The target is an actinomycete protein with an HxlR-type helix-turn-helix domain. The site spans helices rich in arginine and lysine, along with neighbouring strands and a loop bearing proline, valine and leucine.

Target sequence: MSAYAARFLSVPAVLKTHKWSALAIGAMEEGPQRFGALQRRPEGVSPKVLTSTLRRLEEKGFVDRTVYPAVPLHVEYSLTDLGRSVAQPLAHLRLWVENHVDEIAQA

The binder is an antibody Fv, with its heavy chain (HC) and light chain (LC) each numbered sequentially.

Starting sequences: VH: QITLKESGPTLVKPTQTLTLTCTVSGFSLTEYNVHWIRQPPGKALEWLGVIGGTGNTEYNAAFMSRLTITKDNSKNQVVLTMNNMDPVDTATYYCARDVNDNDILDYWGQGTLVTVSS VL: DIQMTQSPSSLSASVGDRVTITCKASQDIRKYLAWYQQKPGKAPKLLIYDASNLLTGVPDRFSGSGYGTDFTFTISSLQPEDIATYFCQQYYSDPDTFGQGTKLEIK

Predicted structure:
Amino acid sequence: MSAYAARFLSVPAVLKTHKWSALAIGAMEEGPQRFGALQRRPEGVSPKVLTSTLRRLEEKGFVDRTVYPAVPLHVEYSLTDLGRSVAQPLAHLRLWVENHVDEIAQA
Amino acid sequence: QITLKESGPTLVKPTQTLTLTCTVSGFSLTEYNVHWIRQPPGKALEWLGVIGGTGNTEYNAAFMSRLTITKDNSKNQVVLTMNNMDPVDTATYYCARDVNDNDILDYWGQGTLVTVSS
Amino acid sequence: DIQMTQSPSSLSASVGDRVTITCKASQDIRKYLAWYQQKPGKAPKLLIYDASNLLTGVPDRFSGSGYGTDFTFTISSLQPEDIATYFCQQYYSDPDTFGQGTKLEIK
């Protein structure tokens, strides 16, 4: 299996297995968000889980973290071009799951 | 303009429950995380836990069995409750705000010394 | 838990001296390290975040460097008002952990 094929197959799985990754990307579709705004999502994420999620997304190239040096310190999170490109596929998958939740295996 | 201030008892007997209140001003508890940290005399600071804007909490595993953090957004108050106090819990207790990445603590309260003794 | 080993524990220097304090992490914490100044009887103050970024309003004689496990805090020319205890904090992994501090005094 080529290195390209391995990377390609692993990216969607990471996003699917990390609930908060997809939710954070969705929240940033409208533009830059502060940490507090992301945290106010109805799903009720803990501060530590949100922090680790944003760090992973930044490391994977989906999210930019912008530090504004003015006082007090101001930080925003926004989607990269790559992050915006994956936001729609993730939204479609989420909608498909929501529409088929009763049909998905009873485990 | 941004301030945090710890208040509560300065002396607690062993086995009693400690309750400390952090009163904040100049920011909304719905937008920022508040942490509790303590410093035993002559020792390093110890992180106790955090409460986020939505009220979700995380605790240091070493304290989680006897530690609760709650808040009242309308009163600008964050409350630390620690059960079964012991003399080793004597420390200065601080609350602090996190403004950018979780756990970068840009504003701290002045701290309150809590002594646990008979 | 990630152990933060800070050295030296105390340091005496003259006004104008270059002062160097180190923190070593027991495992890779990437850039997720902050430096604080605490004067006697006062709240800690954030000086540096993400290993090297100076908070607005902090004098440029203060600097930080490092990545991974080895971090350095430097005062390029010590001033009388710099008498304090300095400590590092890692925030890469729960629980947050702190160095034991370096008490800095003027000769």

All structures and outcomes here are computed, so the rankings reflect predicted interface scores and not measured affinities.

## Design 1: LC 49 and 91

With glycine in place of LC Tyr49 and proline in place of LC Tyr91, the design ranks about level with the start. Gly49 gives up the framework tyrosine's packing against target Val67 and Leu73, while Pro91 keeps the backbone hydrogen bond to target Arg55. Neither ring seems essential in this pairing. The start remains the incumbent, the best design so far and the basis for the next.

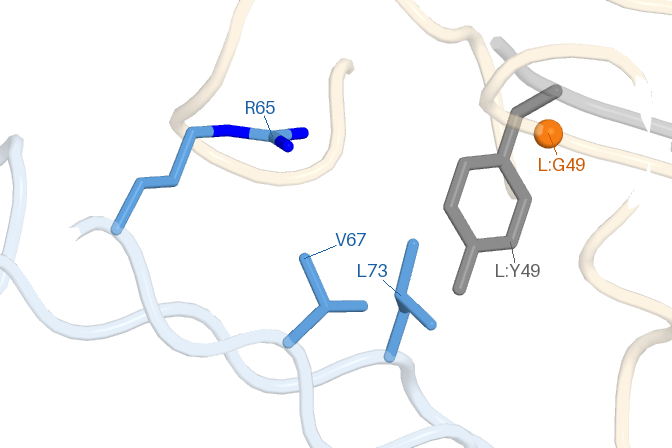
Glycine in place of LC Tyr49 near target Val67 and Leu73, with the old side chain gray, the new residue orange and the target blue. The close-ups each come from a single predicted structure, whose polar contacts are dashed; a bond that most other predictions lack is treated as absent in the text.

## Design 2: HC 58

Aspartate in place of HC Glu58 is predicted to bind far better. Both acids hydrogen-bond to target Ser46 and lie against Lys48, but the shorter one also bonds to the Lys48 backbone. Pulling this CDR-H2 carboxylate in by a methylene probably suits the start of the target helix, where backbone amides lack partners. Elsewhere, HC Asp101 meets target Val75 and HC Asn102 bonds to target Arg55. This becomes the incumbent.

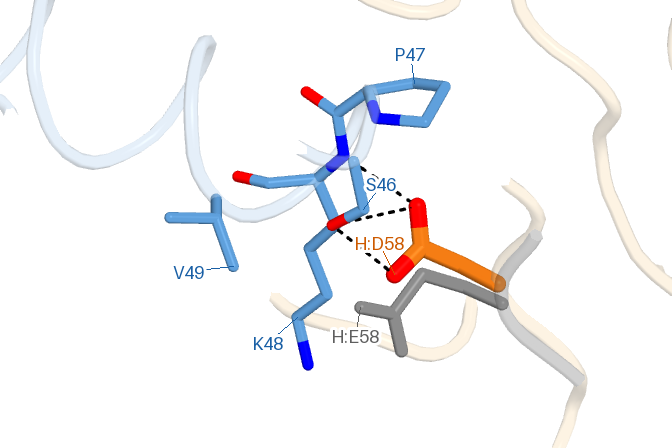
Aspartate in place of HC Glu58, beside target Ser46, Pro47 and Lys48.

## Design 3: HC 58

Alanine in place of HC Asp58 ranks worse. It still touches target Lys48 but cannot hydrogen-bond to that residue's backbone or to Ser46. A new bond from HC Asn56 to the target Val45 backbone apparently does not compensate, suggesting that aspartate offers more than small size. Asp58 stays.

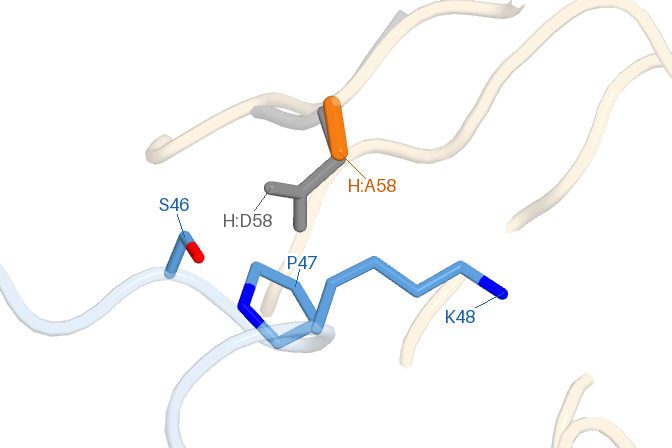
Alanine in place of HC Asp58, beside target Ser46 and Lys48.

## Design 4: HC 102

Aspartate in place of HC Asn102 is predicted to destabilize the complex. This CDR-H3 asparagine hydrogen-bonds to target Arg55 and rests against Arg65, whereas aspartate forms salt bridges with both. Those contacts do not explain the loss. Possibly another acid between HC Asp101 and Asp103 costs too much in repulsion or desolvation. The mutation is dropped.

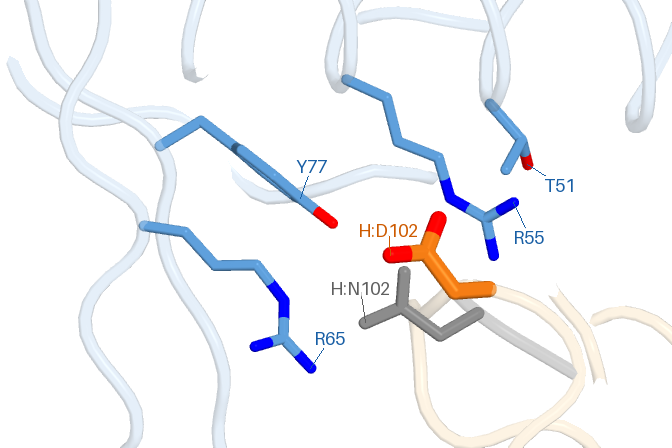
Aspartate in place of HC Asn102, with target Arg55 and Arg65.

## Design 5: HC 106

Glutamate in place of HC Asp106 gives a better predicted binder. At the end of CDR-H3, aspartate only grazes target Pro72 and Leu73. Glutamate packs against both and hydrogen-bonds to the Leu73 backbone, while HC Tyr107 also settles onto Pro72. The extra reach toward this loop is the likely benefit, and Glu106 is carried forward.

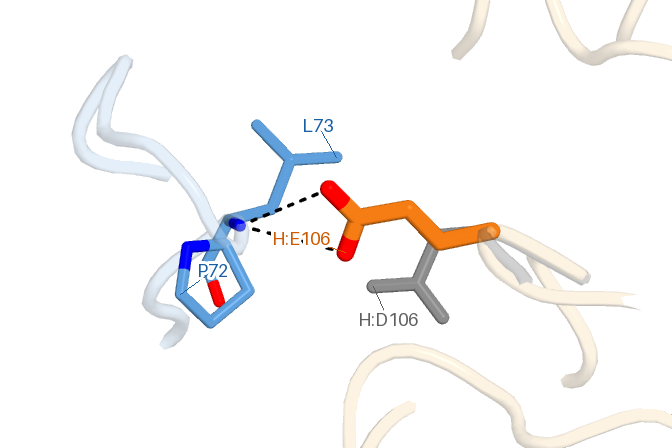
Glutamate in place of HC Asp106, next to target Pro72 and Leu73.

## Design 6: HC 107

Histidine in place of HC Tyr107 leaves the ranking essentially unchanged. The smaller ring only brushes target Pro72, where tyrosine sits against it, so this CDR-H3 contact seems to contribute little. The incumbent keeps tyrosine.

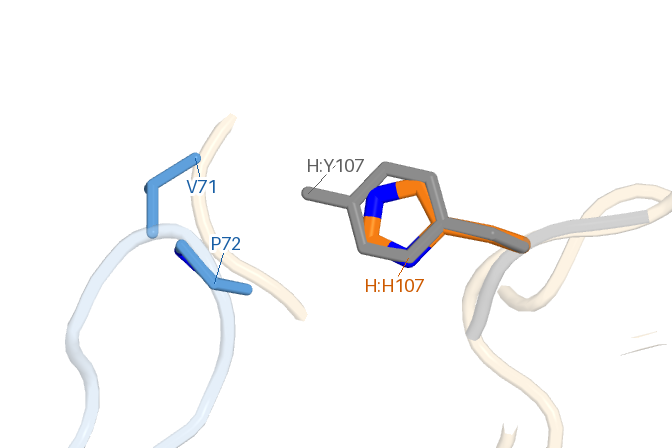
Histidine in place of HC Tyr107, near target Val71 and Pro72.

## Design 7: HC 101

Tryptophan in place of HC Asp101 is inferior by the score. The CDR-H3 aspartate forms a salt bridge with target Arg65, hydrogen-bonds to Tyr77 and packs against Val75 and Tyr77. Tryptophan exchanges all this for contact with target Phe35, and HC Asn100 loses its bond to the target Gly36 backbone. Aromatic packing looks like a poor substitute for that polar network, so Asp101 stays.

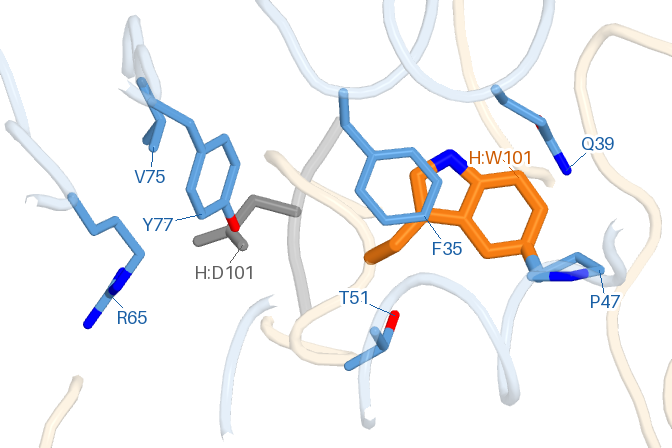
Tryptophan in place of HC Asp101, among target Phe35, Arg65, Val75 and Tyr77.

## Design 8: LC 55

Valine in place of LC Leu55 is predicted to bind about as well as the incumbent. The shorter CDR-L2 side chain loses touch with target Leu73, perhaps cheaply because other binder residues also cover that leucine. Valine is not adopted.

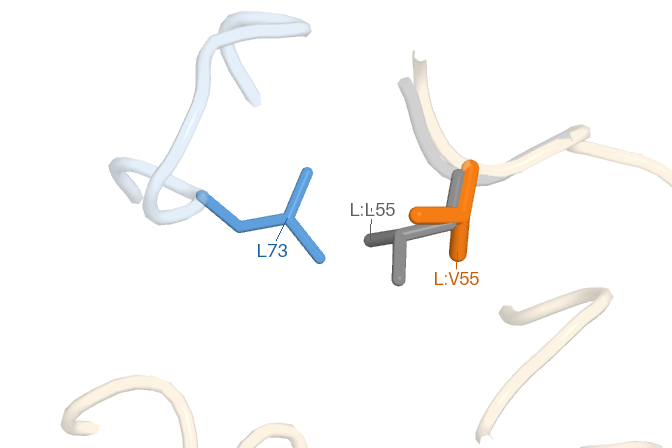
Valine in place of LC Leu55, near target Leu73.

## Design 9: HC 53 and LC 50

With aspartate in place of HC Gly53 and glutamine in place of LC Asp50, the design is a poorer predicted binder. In CDR-H2, a backbone hydrogen bond to target Gln39 gives way to packing and a salt bridge with Arg40. In CDR-L2, the salt bridge to target Arg65 becomes a hydrogen bond.

The effects spread: HC Asp103 switches from target Lys48 to Arg55 and Arg65, HC Glu106 stops packing against target Leu73, and LC Lys31 no longer sits near the like charge of target Arg65. Neither mutation can be blamed alone, and both are dropped.

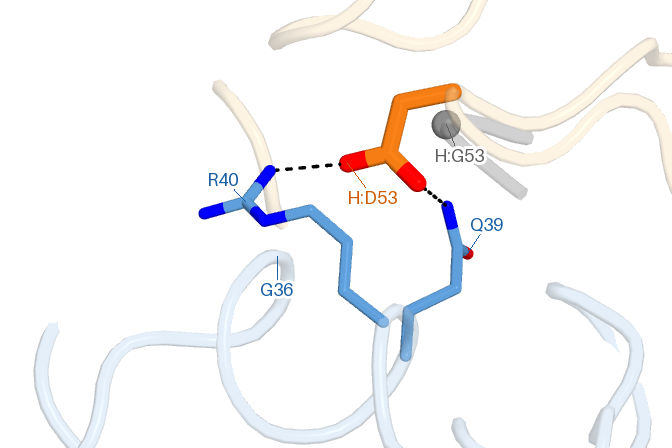
Aspartate in place of HC Gly53, with target Gln39 and Arg40.

## Design 10: HC 106

Tyrosine in place of HC Glu106 is comparable by the score. It retains packing against target Leu73 but loses the backbone bond and the Pro72 contact. HC Tyr107 also leaves Pro72, and LC Tyr92 loses a bond to target Glu59. In return, HC Asn33 meets target Phe35 and HC Val99 bonds backbone to backbone with target Val75. Either these changes balance, or reaching Leu73 matters more than bonding to it. Glu106 stays.

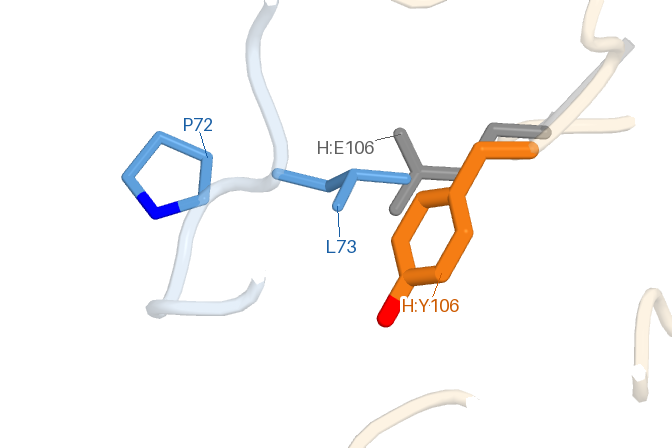
Tyrosine in place of HC Glu106, next to target Pro72 and Leu73.

## Design 11: HC 52 and 104

Serine in place of HC Gly52, together with glycine in place of HC Ile104, ranks about the same. Ser52 fits more closely against target Gln39 and Pro47, while Gly104 sheds only glancing contacts with target Arg65 and Leu73. Nearby contacts shuffle: HC Asp58 gains target Pro47, for example, while HC Gly53 loses its bond to target Gln39. Gains and losses may cancel, and the incumbent stands.

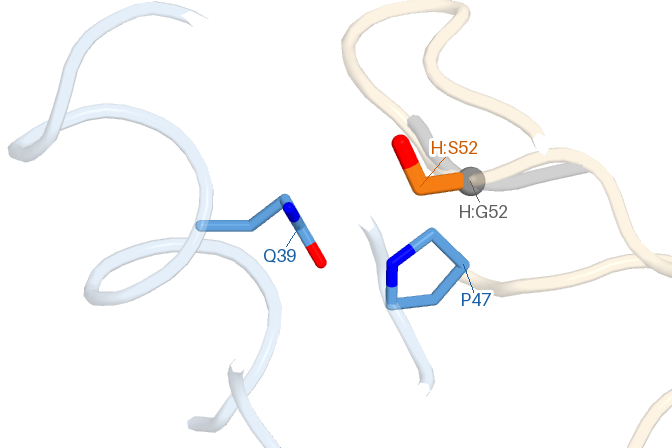
Serine in place of HC Gly52, with target Gln39 and Pro47.

## Design 12: LC 92

Proline in place of LC Tyr92 has little effect on predicted binding. This CDR-L3 position loses its hydrogen bonds to target Arg55 and Glu59, and the LC Tyr91 backbone also releases Arg55. The contacts do not explain why this is tolerated. Proline is not carried forward.

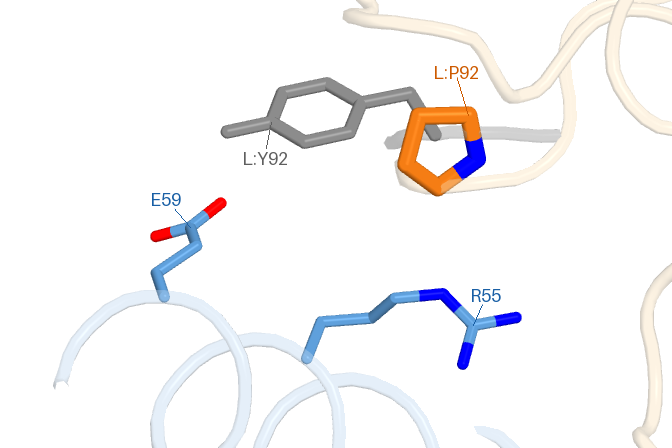
Proline in place of LC Tyr92, near target Arg55 and Glu59.

## Design 13: HC 100 and 103

Glutamine in place of HC Asn100, combined with leucine in place of HC Asp103, is predicted to stabilize the complex. Asn100 touches target Phe35 and bonds to the Gly36 backbone; the longer glutamine bonds to the backbone of both and lies against Arg34. Leu103 trades a salt bridge with target Lys48 for packing against Thr51.

Around them, HC Asn33 moves from target Pro47 to Phe35, HC Val99 replaces HC Asp101 against target Val75, and HC Trp47 leaves target Lys48. Longer reach or a less acidic CDR-H3 could be responsible, but neither mutation is tested alone. Both enter the incumbent.

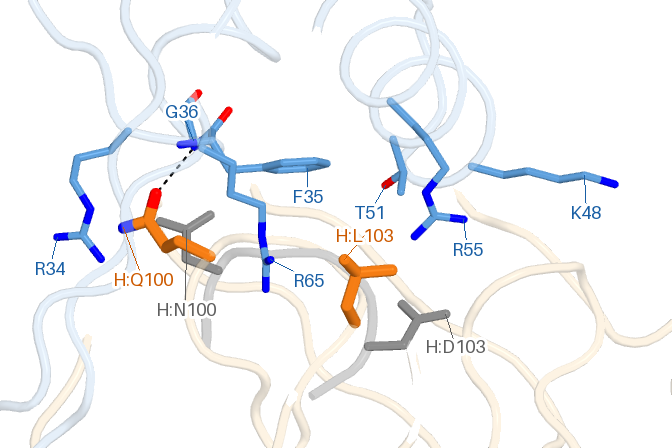
Glutamine in place of HC Asn100 and leucine in place of HC Asp103, with target Arg34, Phe35, Gly36, Lys48 and Thr51.

## Design 14: HC 53

Alanine in place of HC Gly53 ranks on a par with the incumbent. The backbone hydrogen bond to target Gln39 survives, and HC Asn56 gains a bond to the target Gly44 backbone. There seems to be room for a methyl group but no reward for it, so glycine stays.

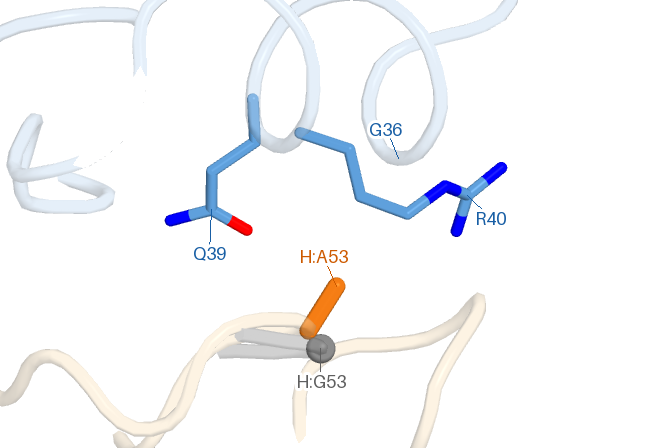
Alanine in place of HC Gly53, near target Gln39 and Arg40.

## Design 15: HC 101

Phenylalanine in place of HC Asp101 is predicted to bind far worse. The ring packs against target Phe35, Pro47, Lys48 and Thr51, but the Arg65 salt bridge is gone. Among other shifts, HC Asn33 and Asn102 lose target Phe35, and HC Val99 loses target Val75. As with tryptophan, the likely cost is a missing charge pair plus bulk that disturbs the neighbours. Asp101 is retained.

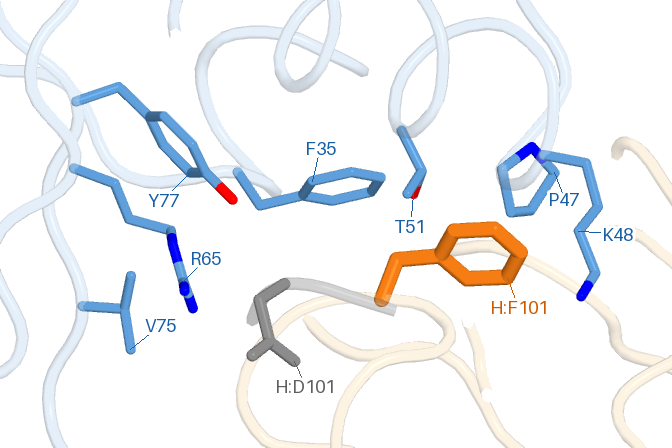
Phenylalanine in place of HC Asp101, among target Phe35, Pro47, Lys48, Thr51 and Arg65.

## Design 16: LC 92 and 94

With threonine in place of LC Tyr92 and serine in place of LC Asp94, the design ranks worse. Thr92 keeps the backbone bond to target Arg55 without the packing, and Ser94 touches target Lys48 without the salt bridge. Since position 92 tolerates proline in an earlier background, the lost charge is the likelier cause, though it is not isolated. Neither mutation is kept.

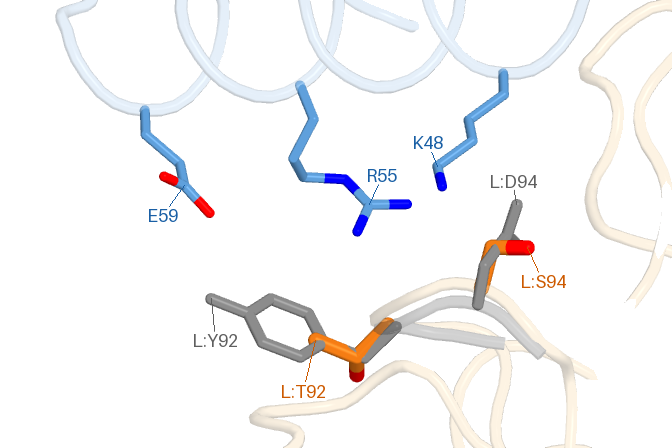
Threonine in place of LC Tyr92 and serine in place of LC Asp94, with target Lys48, Arg55 and Glu59.

## Design 17: HC 53 and 58

Alanine in place of HC Gly53, paired with leucine in place of HC Asp58, makes a far poorer predicted binder. The Fv cannot be placed reliably on the target, so its new contacts are unknown. Ala53 alone is neutral, which points to Leu58 or the combination. Leucine's side chain cannot supply aspartate's hydrogen bonds to target Ser46 and the Lys48 backbone. The incumbent stands.

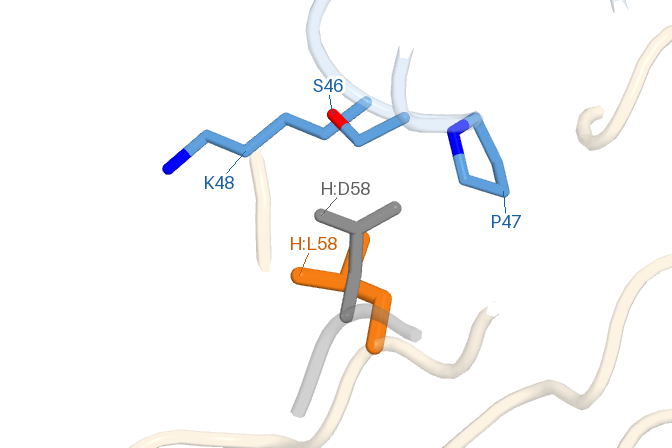
Leucine in place of HC Asp58, with target Ser46, Pro47 and Lys48.

## The best design and what the target favors

Design 13 is the best of the series and is predicted to bind far better than the start. Its mutations, all in the HC, are Asp58, Gln100, Leu103 and Glu106.

Final sequences: VH: QITLKESGPTLVKPTQTLTLTCTVSGFSLTEYNVHWIRQPPGKALEWLGVIGGTGNTDYNAAFMSRLTITKDNSKNQVVLTMNNMDPVDTATYYCARDVQDNLILEYWGQGTLVTVSS VL: DIQMTQSPSSLSASVGDRVTITCKASQDIRKYLAWYQQKPGKAPKLLIYDASNLLTGVPDRFSGSGYGTDFTFTISSLQPEDIATYFCQQYYSDPDTFGQGTKLEIK

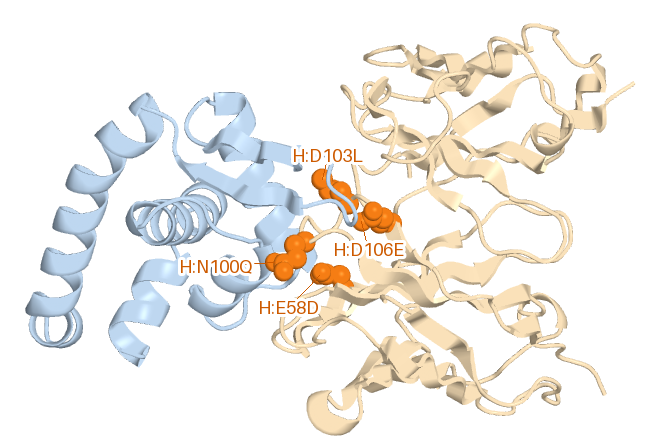
The whole final complex, with the target pale blue, the binder pale orange and the side chains that differ from the start as orange spheres.

The predictions favor precisely placed acids. The clearest are a short carboxylate at HC 58, facing target Ser46 and the Lys48 backbone, and aspartate at HC 101, facing target Arg65. LC Asp94 opposite target Lys48 probably belongs with them. HC 106 does best with enough length to reach target Leu73, which glutamate and tyrosine both provide. HC Gln100 and Leu103 are favored as a pair, putting an amide by the backbone of target Phe35 and Gly36 and a nonpolar side chain against Thr51.

LC 49, 55, 91 and 92 and HC 52, 104 and 107 appear more forgiving, and HC 53 accepts alanine. The predictions argue against nonpolar residues at HC 58, aromatic rings at HC 101, and adding acid simply because the target is basic: at HC 102, new salt bridges come with poorer predicted binding.